The target was invasion protein IalB from Mesorhizobium.

Target sequence: MTTNNSAGRRVLAWAIVGAAMLAAHSARADTISEVVGDWTASVEDVNTGQDQRKTCTATASAKDPDDTAWTLKVSISDGDVLPPEAYPAVTVSAEKGDFPEGEGIPAVFDVDGTKVEVTVLGEVTDTGHQWVMENDNDTSQALFAAMNDADAVTFELQDSPVASLPVGGFDDAYRQLGEWCGFPTDDVAPAE

Starting binder sequence: SLEEALARFEDVKERLRQVKEELKQVGPDNAALQARRQQYEQESEEAFADFMFQRARARKEANQ

Folding the sequences together gives this model.
Amino acid sequence: MTTNNSAGRRVLAWAIVGAAMLAAHSARADTISEVVGDWTASVEDVNTGQDQRKTCTATASAKDPDDTAWTLKVSISDGDVLPPEAYPAVTVSAEKGDFPEGEGIPAVFDVDGTKVEVTVLGEVTDTGHQWVMENDNDTSQALFAAMNDADAVTFELQDSPVASLPVGGFDDAYRQLGEWCGFPTDDVAPAE
Amino acid sequence: SLEEALARFEDVKERLRQVKEELKQVGPDNAALQARRQQYEQESEEAFADFMFQRARARKEANQ
């Protein structure tokens, strides 16, 4: 009987929180989700009376070795300016830690060794910290293009790595957002 | 040390970048390069975990 070697342990425990998100929510008319590689892509109708918006989100998650949950979220609504004129918002979140807040914080998305320099707005929320990318369209496009066939993204704050997340399948997740929220995707994720 | 752990992490990330560039030039069907890419992915994750361990130690010592 042939067995694999320890090199076959490609399953990284980071991504699995152990919580089954399986049965809490059936697919409902106002929210649809798909698992795409390391991403969960979703579309949600936000109904607050007369403000009706379809919001599309792709989220990658990991726990770091300190058991801190991190997310990388890419989001856009159908009322926003759409690609290629503008790109989805990018948000990183951490459930805990002591991190900088405020405008203009220097940060880096290190995509498999390709560094994309950005500035972020850092905030403390009820559930931890978040950083929203403050960059122009060229920088957003460069980030998404770098993630097209990426394996992982390392988030750096002020020259120090703080998180590393698996991001496999971003091209397919981005295409799914384009299908749901009605924008072309070939400038980031060209068809093969 | 923390500096050494960061240097190792950055080195493996650069090796990963280089092997992916080589794959773009020769094509994704090169099995030896794909195996090396997967090795560097694993090494990157291990190096990041070691860096995080060293950073936690350094922060604990600084907060004494």
């Amino acid at each position: 009987m042939t067995t694999n070697n320890s090199a076959g342990r490609r399953v990284l425990a980071w991504a699995i929180v152990g919580a089954a998100m399986l049965a809490a929510h059936s697919a409902r008319a106002d929210t649809i989700s798909e698992v795409v590689g390391d991403w969960t892509a979703s579309v949600e109708d936000v109904n607050t009376g007369q403000d009706q918006r379809k919001t599309c989100t792709a989220t990658a998650s990991a726990k770091d070795p300190d058991d801190t949950a991190w997310t990388l979220k890419v989001s856009i609504s159908d009322g926003d300016v759409l690609p290629p004129e503008a790109y989805p918002a990018v948000t990183v979140s951490a459930e805990k830690g002591d991190f900088p807040e405020g405008e203009g914080i220097p940060a880096v998305f290190d995509v498999d060794g390709t560094k994309v320099e950005v500035t972020v707005l850092g905030e403390v929320t009820d559930t931890g910290h978040q950083w929203v990318m403050e960059n122009d369209n060229d920088t957003s496009q460069a980030l998404f293009a770098a993630m097209n066939d990426a394996d992982a993204v390392t988030f750096e704050l002020q020259d120090s790595p703080v998180a590393s997340l698996p991001v496999g399948g971003f091209d397919d997740a981005y295409r799914q957002l384009g299908e749901w929220c009605g924008f072309p995707t070939d400038d980031v994720a060209p068809a093969e | 040390s923390l500096e050494e752990a960061l240097a190792r992490f950055e080195d493996v990330k650069e090796r990963l970048r280089q092997v992916k560039e080589e794959l773009k030039q020769v094509g994704p069907d090169n099995a030896a390069l794909q195996a090396r890419r997967q090795q560097y992915e694993q090494e990157s994750e291990e190096a990041f975990a070691d860096f995080m361990f060293q950073r936690a130690r350094a922060r604990k010592e600084a907060n004494q």

All structures and binding effects described here were predicted by computation, and none was measured.

## Step 1: position 13

Lys13Leu was expected to hurt binding severely. On the binder's first helix, Lys13 had rested against target Asp112 and formed a hydrogen bond with target Thr154. Leucine could supply neither that bond nor a positive charge, and the variant could not be placed reliably on the target. The starting sequence may have depended on those polar interactions, and it remained the working design.

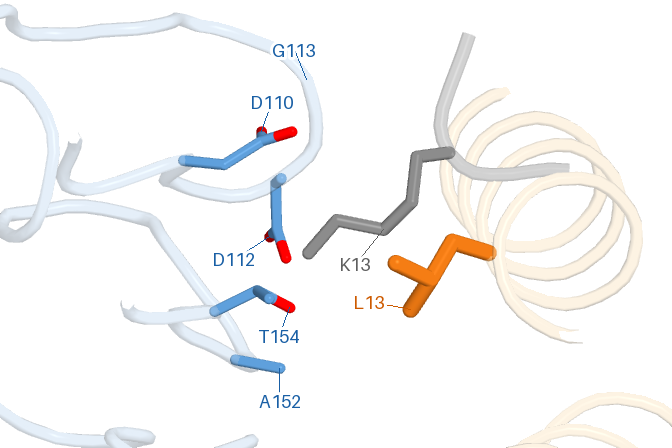
Lys13Leu near target Asp110, Asp112 and Thr154, with the old side chain in gray, the new one in orange and target residues in blue. Only one of the repeated predictions is pictured each time, with dashes for its possible hydrogen bonds; the text goes by what most predictions agree on, which may be fewer bonds.

## Step 2: position 52

Met52Lys was expected to hurt, and was dropped. Met52, on the binder's second helix, had packed against target Asp64 and Pro65. Lysine might have seemed a natural partner for the aspartate, but no dependable binding arrangement emerged. Methionine's nonpolar surface was perhaps more useful beside the proline ring than a charge.

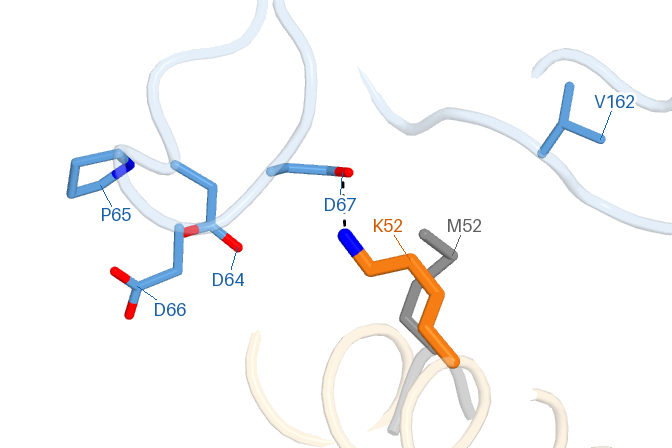
Met52Lys beside target Asp64, Pro65 and Asp66.

## Step 3: position 31

With Ala31Glu, the expected binding was essentially unchanged. Neither residue made a lasting target contact from this second-helix position, so the added charge probably had little to act on. The working design kept alanine.

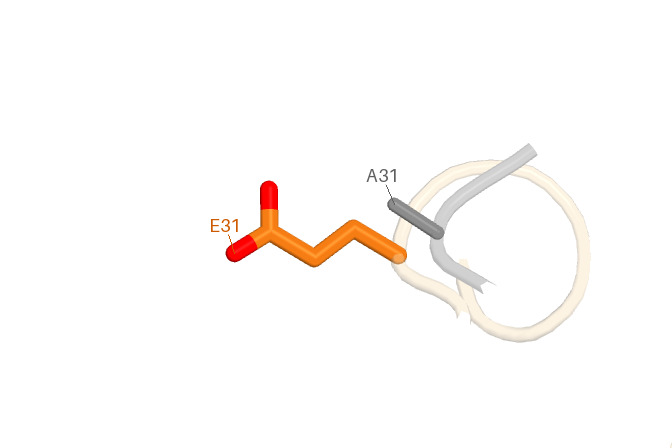
Ala31Glu, with no target residue near enough to be drawn.

## Step 4: positions 9, 13 and 45

Phe9Leu + Lys13Leu + Glu45Lys was expected to hurt badly. Binder Phe9 had lain against target Thr154 and Pro161, while Glu45 had no stable contact. The rejected variant, whose placement was uncertain, gave up an aromatic ring along with the Lys13 hydrogen bond. Since Lys13Leu had already been damaging by itself, the result said little about the other two substitutions.

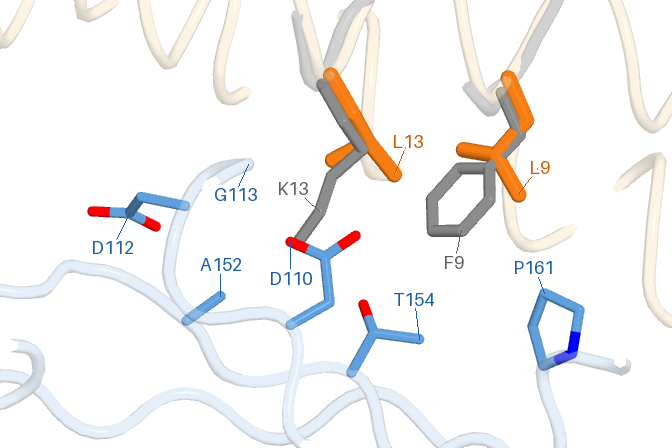
Phe9Leu and Lys13Leu, laid onto the earlier design's pose near target Asp112, Thr154 and Pro161.

## Step 5: positions 13 and 52

Pairing Lys13Leu + Met52Lys was also expected to hurt greatly. It altered both the first helix's contact with target Asp112 and Thr154 and the second helix's contact with Asp64 and Pro65. The complex was poorly defined, with no sign that either substitution compensated for the other, and the working design stood.

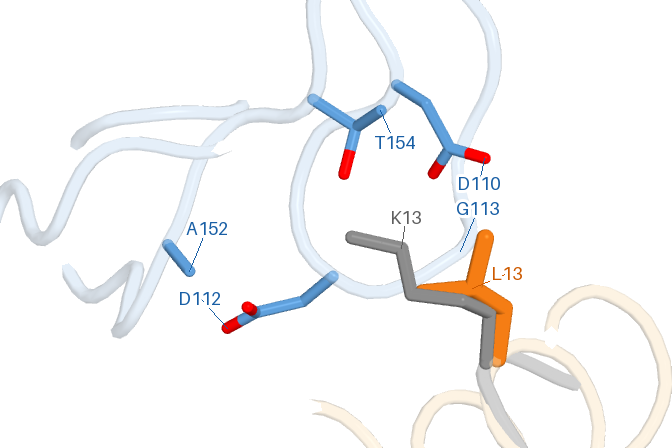
Lys13Leu, laid onto the earlier design's pose near target Asp112 and Thr154.

## Step 6: positions 17, 42 and 45

Arg17Lys + Gln42Asp + Glu45Pro was expected to hurt and was set aside. Binder Arg17 had packed on target Gly113 and shared a backbone-to-backbone hydrogen bond with Asp112. Gln42 and Glu45 had no persistent target contacts, but aspartate is a poor helix former and proline interrupts a helix's hydrogen bonding. A distorted second helix was one possible cause, though the variant's pose was too uncertain to tell.

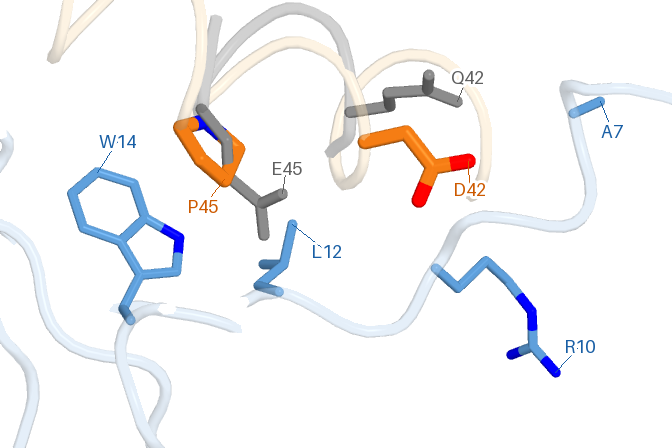
Gln42Asp and Glu45Pro, laid onto the earlier design's pose near target Ala7, Arg10, Leu12 and Trp14.

## Step 7: position 17

On its own, Arg17His was expected to hurt. Histidine could in principle make the same backbone bond to target Asp112, yet the binder found no clear placement. This suggested that the side chain also mattered, perhaps through arginine's reach across Gly113 or its charge near an acidic loop. Arg17 stayed.

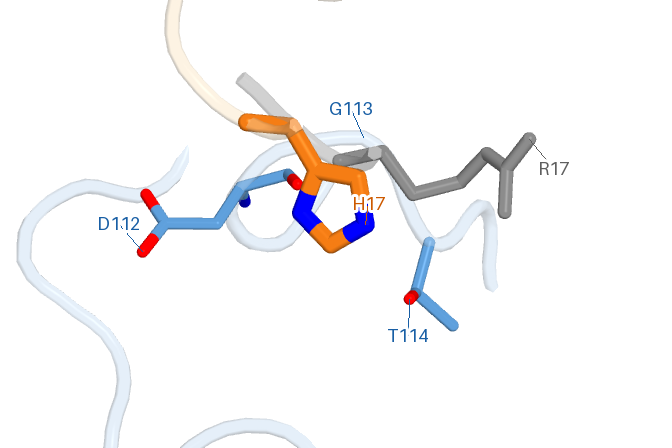
Arg17His beside target Asp112, Gly113 and Thr114.

## Step 8: positions 9, 10 and 52

The combination Phe9Ile + Glu10Met + Met52Ile was expected to hurt considerably. Binder Glu10 had formed a salt bridge with target Lys115 while sitting near the like charges of Asp110 and Glu156, and methionine removed both the attraction and the repulsion. The branched isoleucines may have fitted poorly where Phe9 and Met52 had met target Pro161 and Pro65. No trustworthy pose distinguished these possibilities, and the variant was discarded.

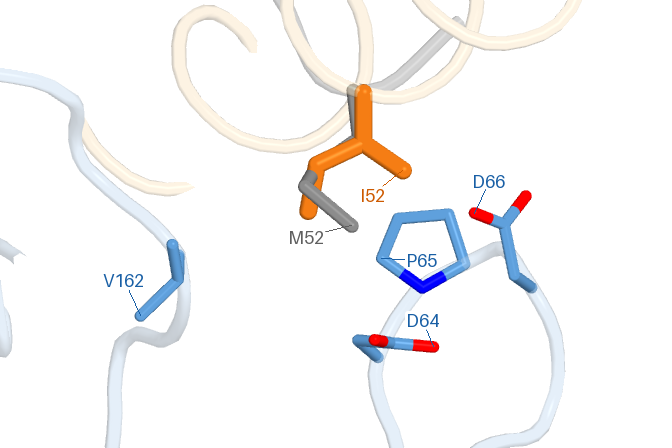
Met52Ile, laid onto the earlier design's pose near target Asp64, Pro65 and Val162.

## Step 9: position 48

Phe48Met was expected to hurt sharply. From the second helix, Phe48 had covered target Pro65 and the strand running through Pro161, Val162, Ala163 and Ser164. Methionine kept the position hydrophobic but left the binding arrangement unresolved. A broad, rigid ring probably suited this surface better than a flexible chain, and Phe48 was retained.

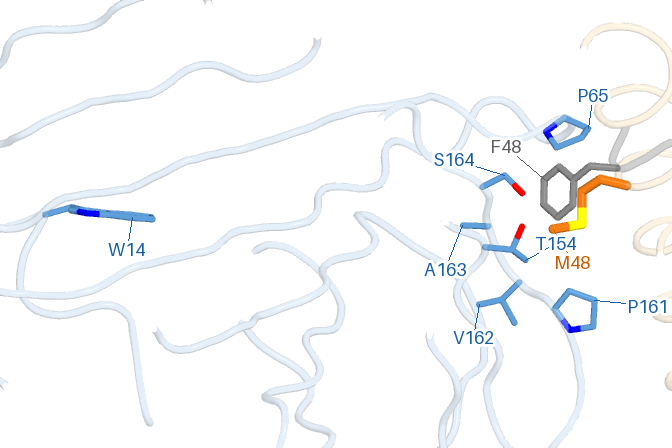
Phe48Met near target Pro65, Pro161, Val162, Ala163 and Ser164.

## Step 10: position 55

Arg55His, too, was expected to hurt a great deal. Binder Arg55 had donated a hydrogen bond to the backbone of target Pro161. The much shorter histidine may have been unable to reach from the second helix, although no reliable complex was available to confirm this. The working design was unchanged.

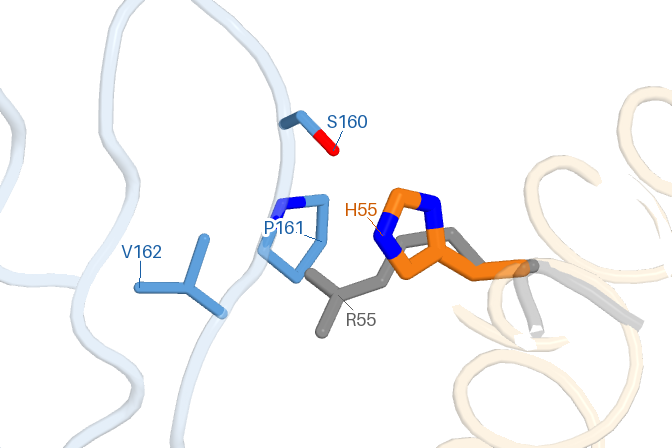
Arg55His, laid onto the earlier design's pose beside target Ser160, Pro161 and Val162.

## Step 11: positions 17, 41 and 48

Arg17Ala + Glu41Arg + Phe48Leu was expected to hurt. Binder Glu41 had pressed against the similarly charged target Asp151, so reversing its charge was chemically plausible. However, the variant also lost the arginine over target Gly113 and the ring over Pro161 through Ser164. Its pose was doubtful, and any benefit at position 41 could have been masked. None of the three was kept.

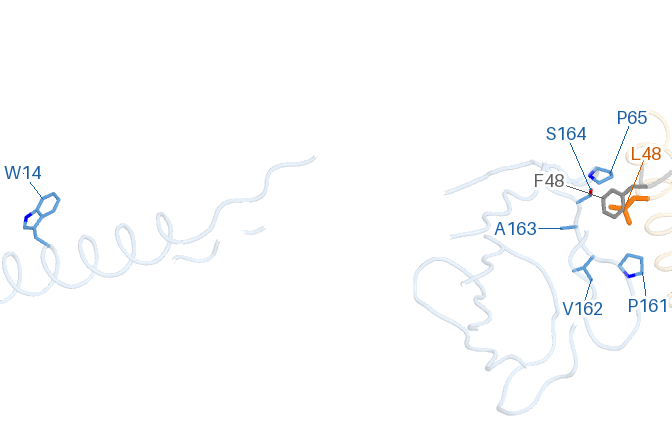
Phe48Leu near target Pro65, Pro161, Val162, Ala163 and Ser164.

## Step 12: positions 10, 53 and 59

Glu10Arg + Phe53Asn + Arg59Lys was expected to help, and became the working design. Binder Arg10 formed a salt bridge with target Glu156 and a hydrogen bond to the backbone of Asp159. It gave up glutamate's bridge to Lys115, now a like-charged neighbor, but a positive side chain seemed the better match for this mostly acidic patch.

Binder Asn53 and Lys59 only grazed target Pro65 and Asp98, respectively, where their predecessors had made no regular contact. The contacts pointed toward Arg10 as the explanation, but its contribution was not isolated.

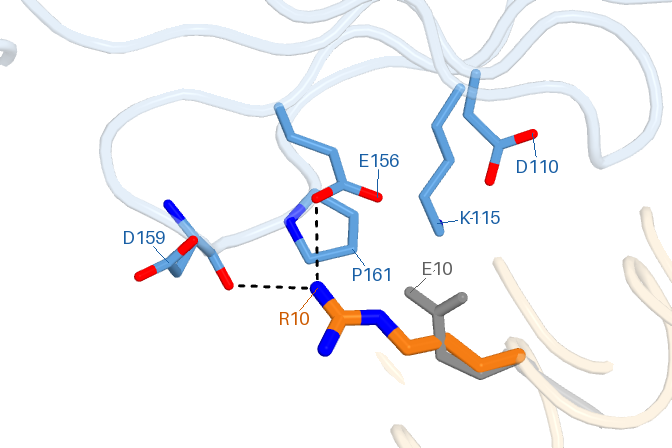
Glu10Arg among target Asp110, Lys115, Glu156 and Asp159.

## Step 13: position 48

In the new working design, Phe48Leu was expected to hurt heavily and was rejected. Phe48 had still spanned target Pro161 through Ser164, whereas the leucine variant had no well-defined position on the target. Together with the methionine result, this implied that hydrophobicity was insufficient here without the ring's size and flat shape.

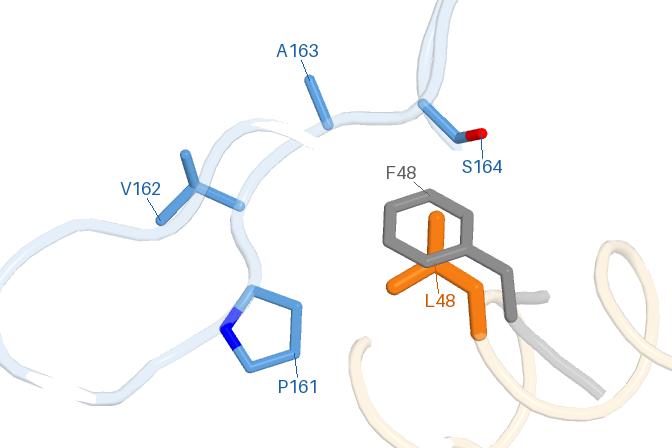
Phe48Leu over target Pro161, Val162, Ala163 and Ser164.

## Step 14: positions 16, 51 and 55

Leu16Phe + Phe51Leu + Arg55Met was expected to hurt substantially. Binder Leu16 had packed on target Asp112 and Phe51 on Pro161, while Arg55 by now hydrogen-bonded to Ser160 as well as the Pro161 backbone. Methionine could not replace those bonds, and the other substitutions reshaped two packing contacts. Any of these might have explained the uncertain docking, and all were dropped.

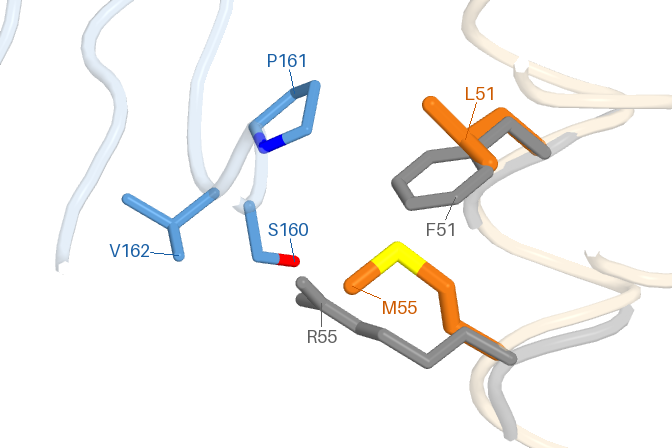
Phe51Leu and Arg55Met, laid onto the earlier design's pose beside target Ser160, Pro161 and Val162.

## Step 15: positions 9 and 37

Phe9Leu + Arg37Trp was expected to hurt markedly. Leucine offered less surface to target Thr154 and Pro161, and tryptophan could not reproduce the salt bridge from binder Arg37 to target Asp151. The variant lacked a convincing pose and was not kept. Every replacement of Phe9 had fared badly, though always in the company of other substitutions.

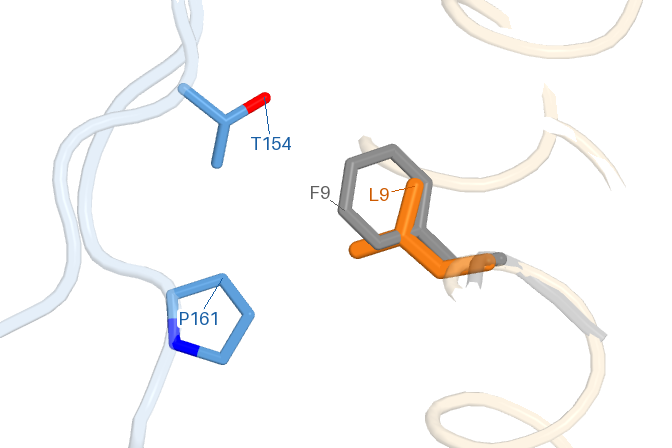
Phe9Leu, laid onto the earlier design's pose next to target Thr154 and Pro161.

## Step 16: positions 13 and 38

Lys13Leu + Gln38Ala was expected to help greatly, and both substitutions were carried forward. Binder Leu13 lost the hydrogen bond to target Thr154 and only brushed Asp110, Asp112, Gly113 and Thr154. Position 38 made no sustained target contact before or after, but the adjacent binder Arg37 gained a salt bridge to target Asp149.

Lys13Leu had been very damaging in the starting sequence, so its effect evidently depended on context. Arg10 may have made the lysine dispensable, or helix-favoring Ala38 may have helped position Arg37. The contacts did not fully explain so large a gain, and neither substitution could be credited alone.

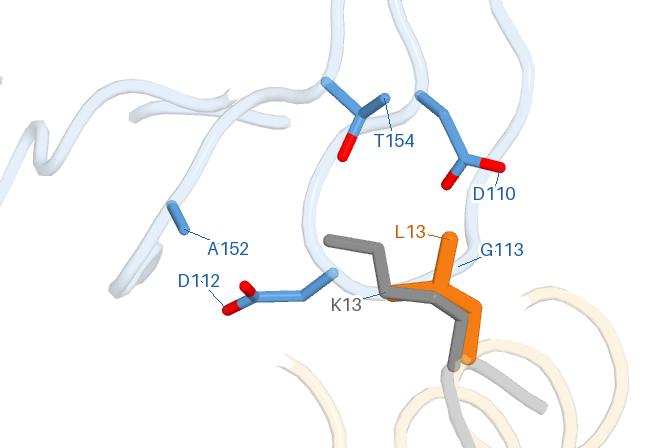
Lys13Leu beside target Asp110, Asp112, Gly113 and Thr154.

## Step 17: positions 48, 51 and 56

Phe48Met + Phe51Leu + Ala56Arg was expected to hurt severely. It removed two binder rings from the target's Pro161 to Ser164 stretch and placed arginine where Ala56 had lightly touched target Asp66. No credible complex resulted, so any attraction to that aspartate went unseen. The earlier Phe48Met result made lost aromatic packing a likely contributor, and the working design was retained.

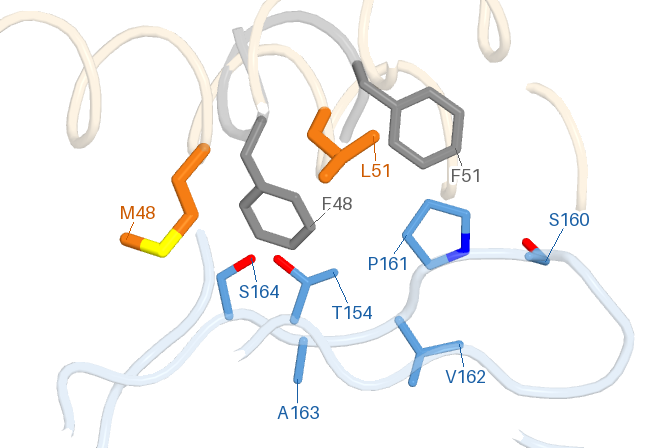
Phe48Met and Phe51Leu along target Pro161, Val162, Ala163 and Ser164.

## Step 18: position 41

The single substitution Glu41Val was expected to help and was adopted. Binder Glu41 had packed against target Asp151 at the cost of bringing two negative charges together. Valine kept the packing without the charge, so relief of that repulsion was the likely reason for the improvement.

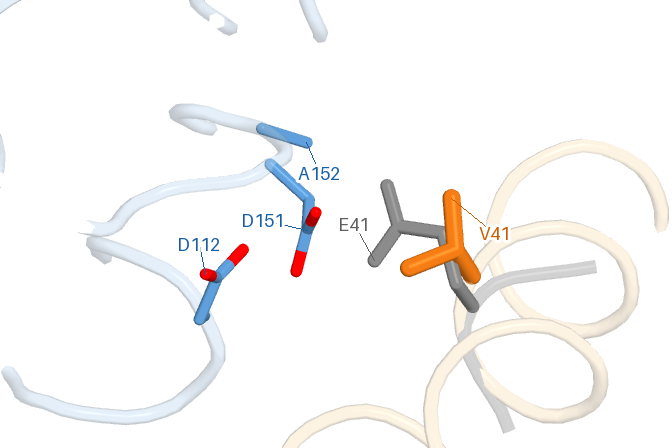
Glu41Val near target Asp112, Asp151 and Ala152.

## The resulting design

The best design overall carried Glu10Arg + Lys13Leu + Gln38Ala + Glu41Val + Phe53Asn + Arg59Lys. It was predicted to bind far better than the starting sequence, with a confidently modelled interface.

Final binder sequence: SLEEALARFRDVLERLRQVKEELKQVGPDNAALQARRAQYVQESEEAFADFMNQRARAKKEANQ

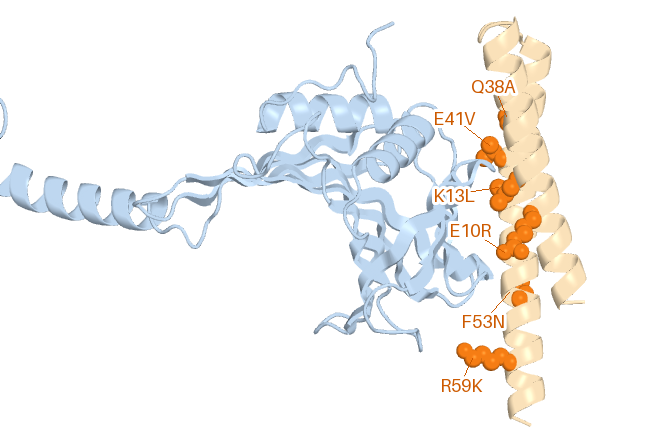
The whole final complex, with the target in pale blue, the binder in pale orange and the side chains that differ from the start as orange spheres.

## What the predictions favored

The predictions favored hydrophobic coverage of the target strand from Pro161 to Ser164. Binder Leu6, Phe9 and Phe51 gathered on Pro161, and Phe48 covered Val162 through Ser164. The case for an aromatic ring was strongest at position 48, since positions 9 and 51 were changed only in combinations. Met52 was preferred to lysine against target Asp64 and Pro65.

Around that patch, the favored design offered long, positive side chains to acidic groups and backbone oxygens. Binder Arg10 paired with target Glu156 and Asp159, Lys20 with Asp112, and Arg37 with Asp149 and Asp151. Arg55 hydrogen-bonded to target Ser160 and the Pro161 backbone, while Leu16 and Arg17 lay against the Asp112 and Gly113 loop. At binder position 41, neutral valine suited target Asp151 better than glutamate did. Leucine at position 13 was favored only alongside Ala38 and the substitutions of step 12.

The predictions argued against trading Phe48 for an aliphatic residue, shortening Arg17 or Arg55 to histidine, and placing a negative charge against target Asp151.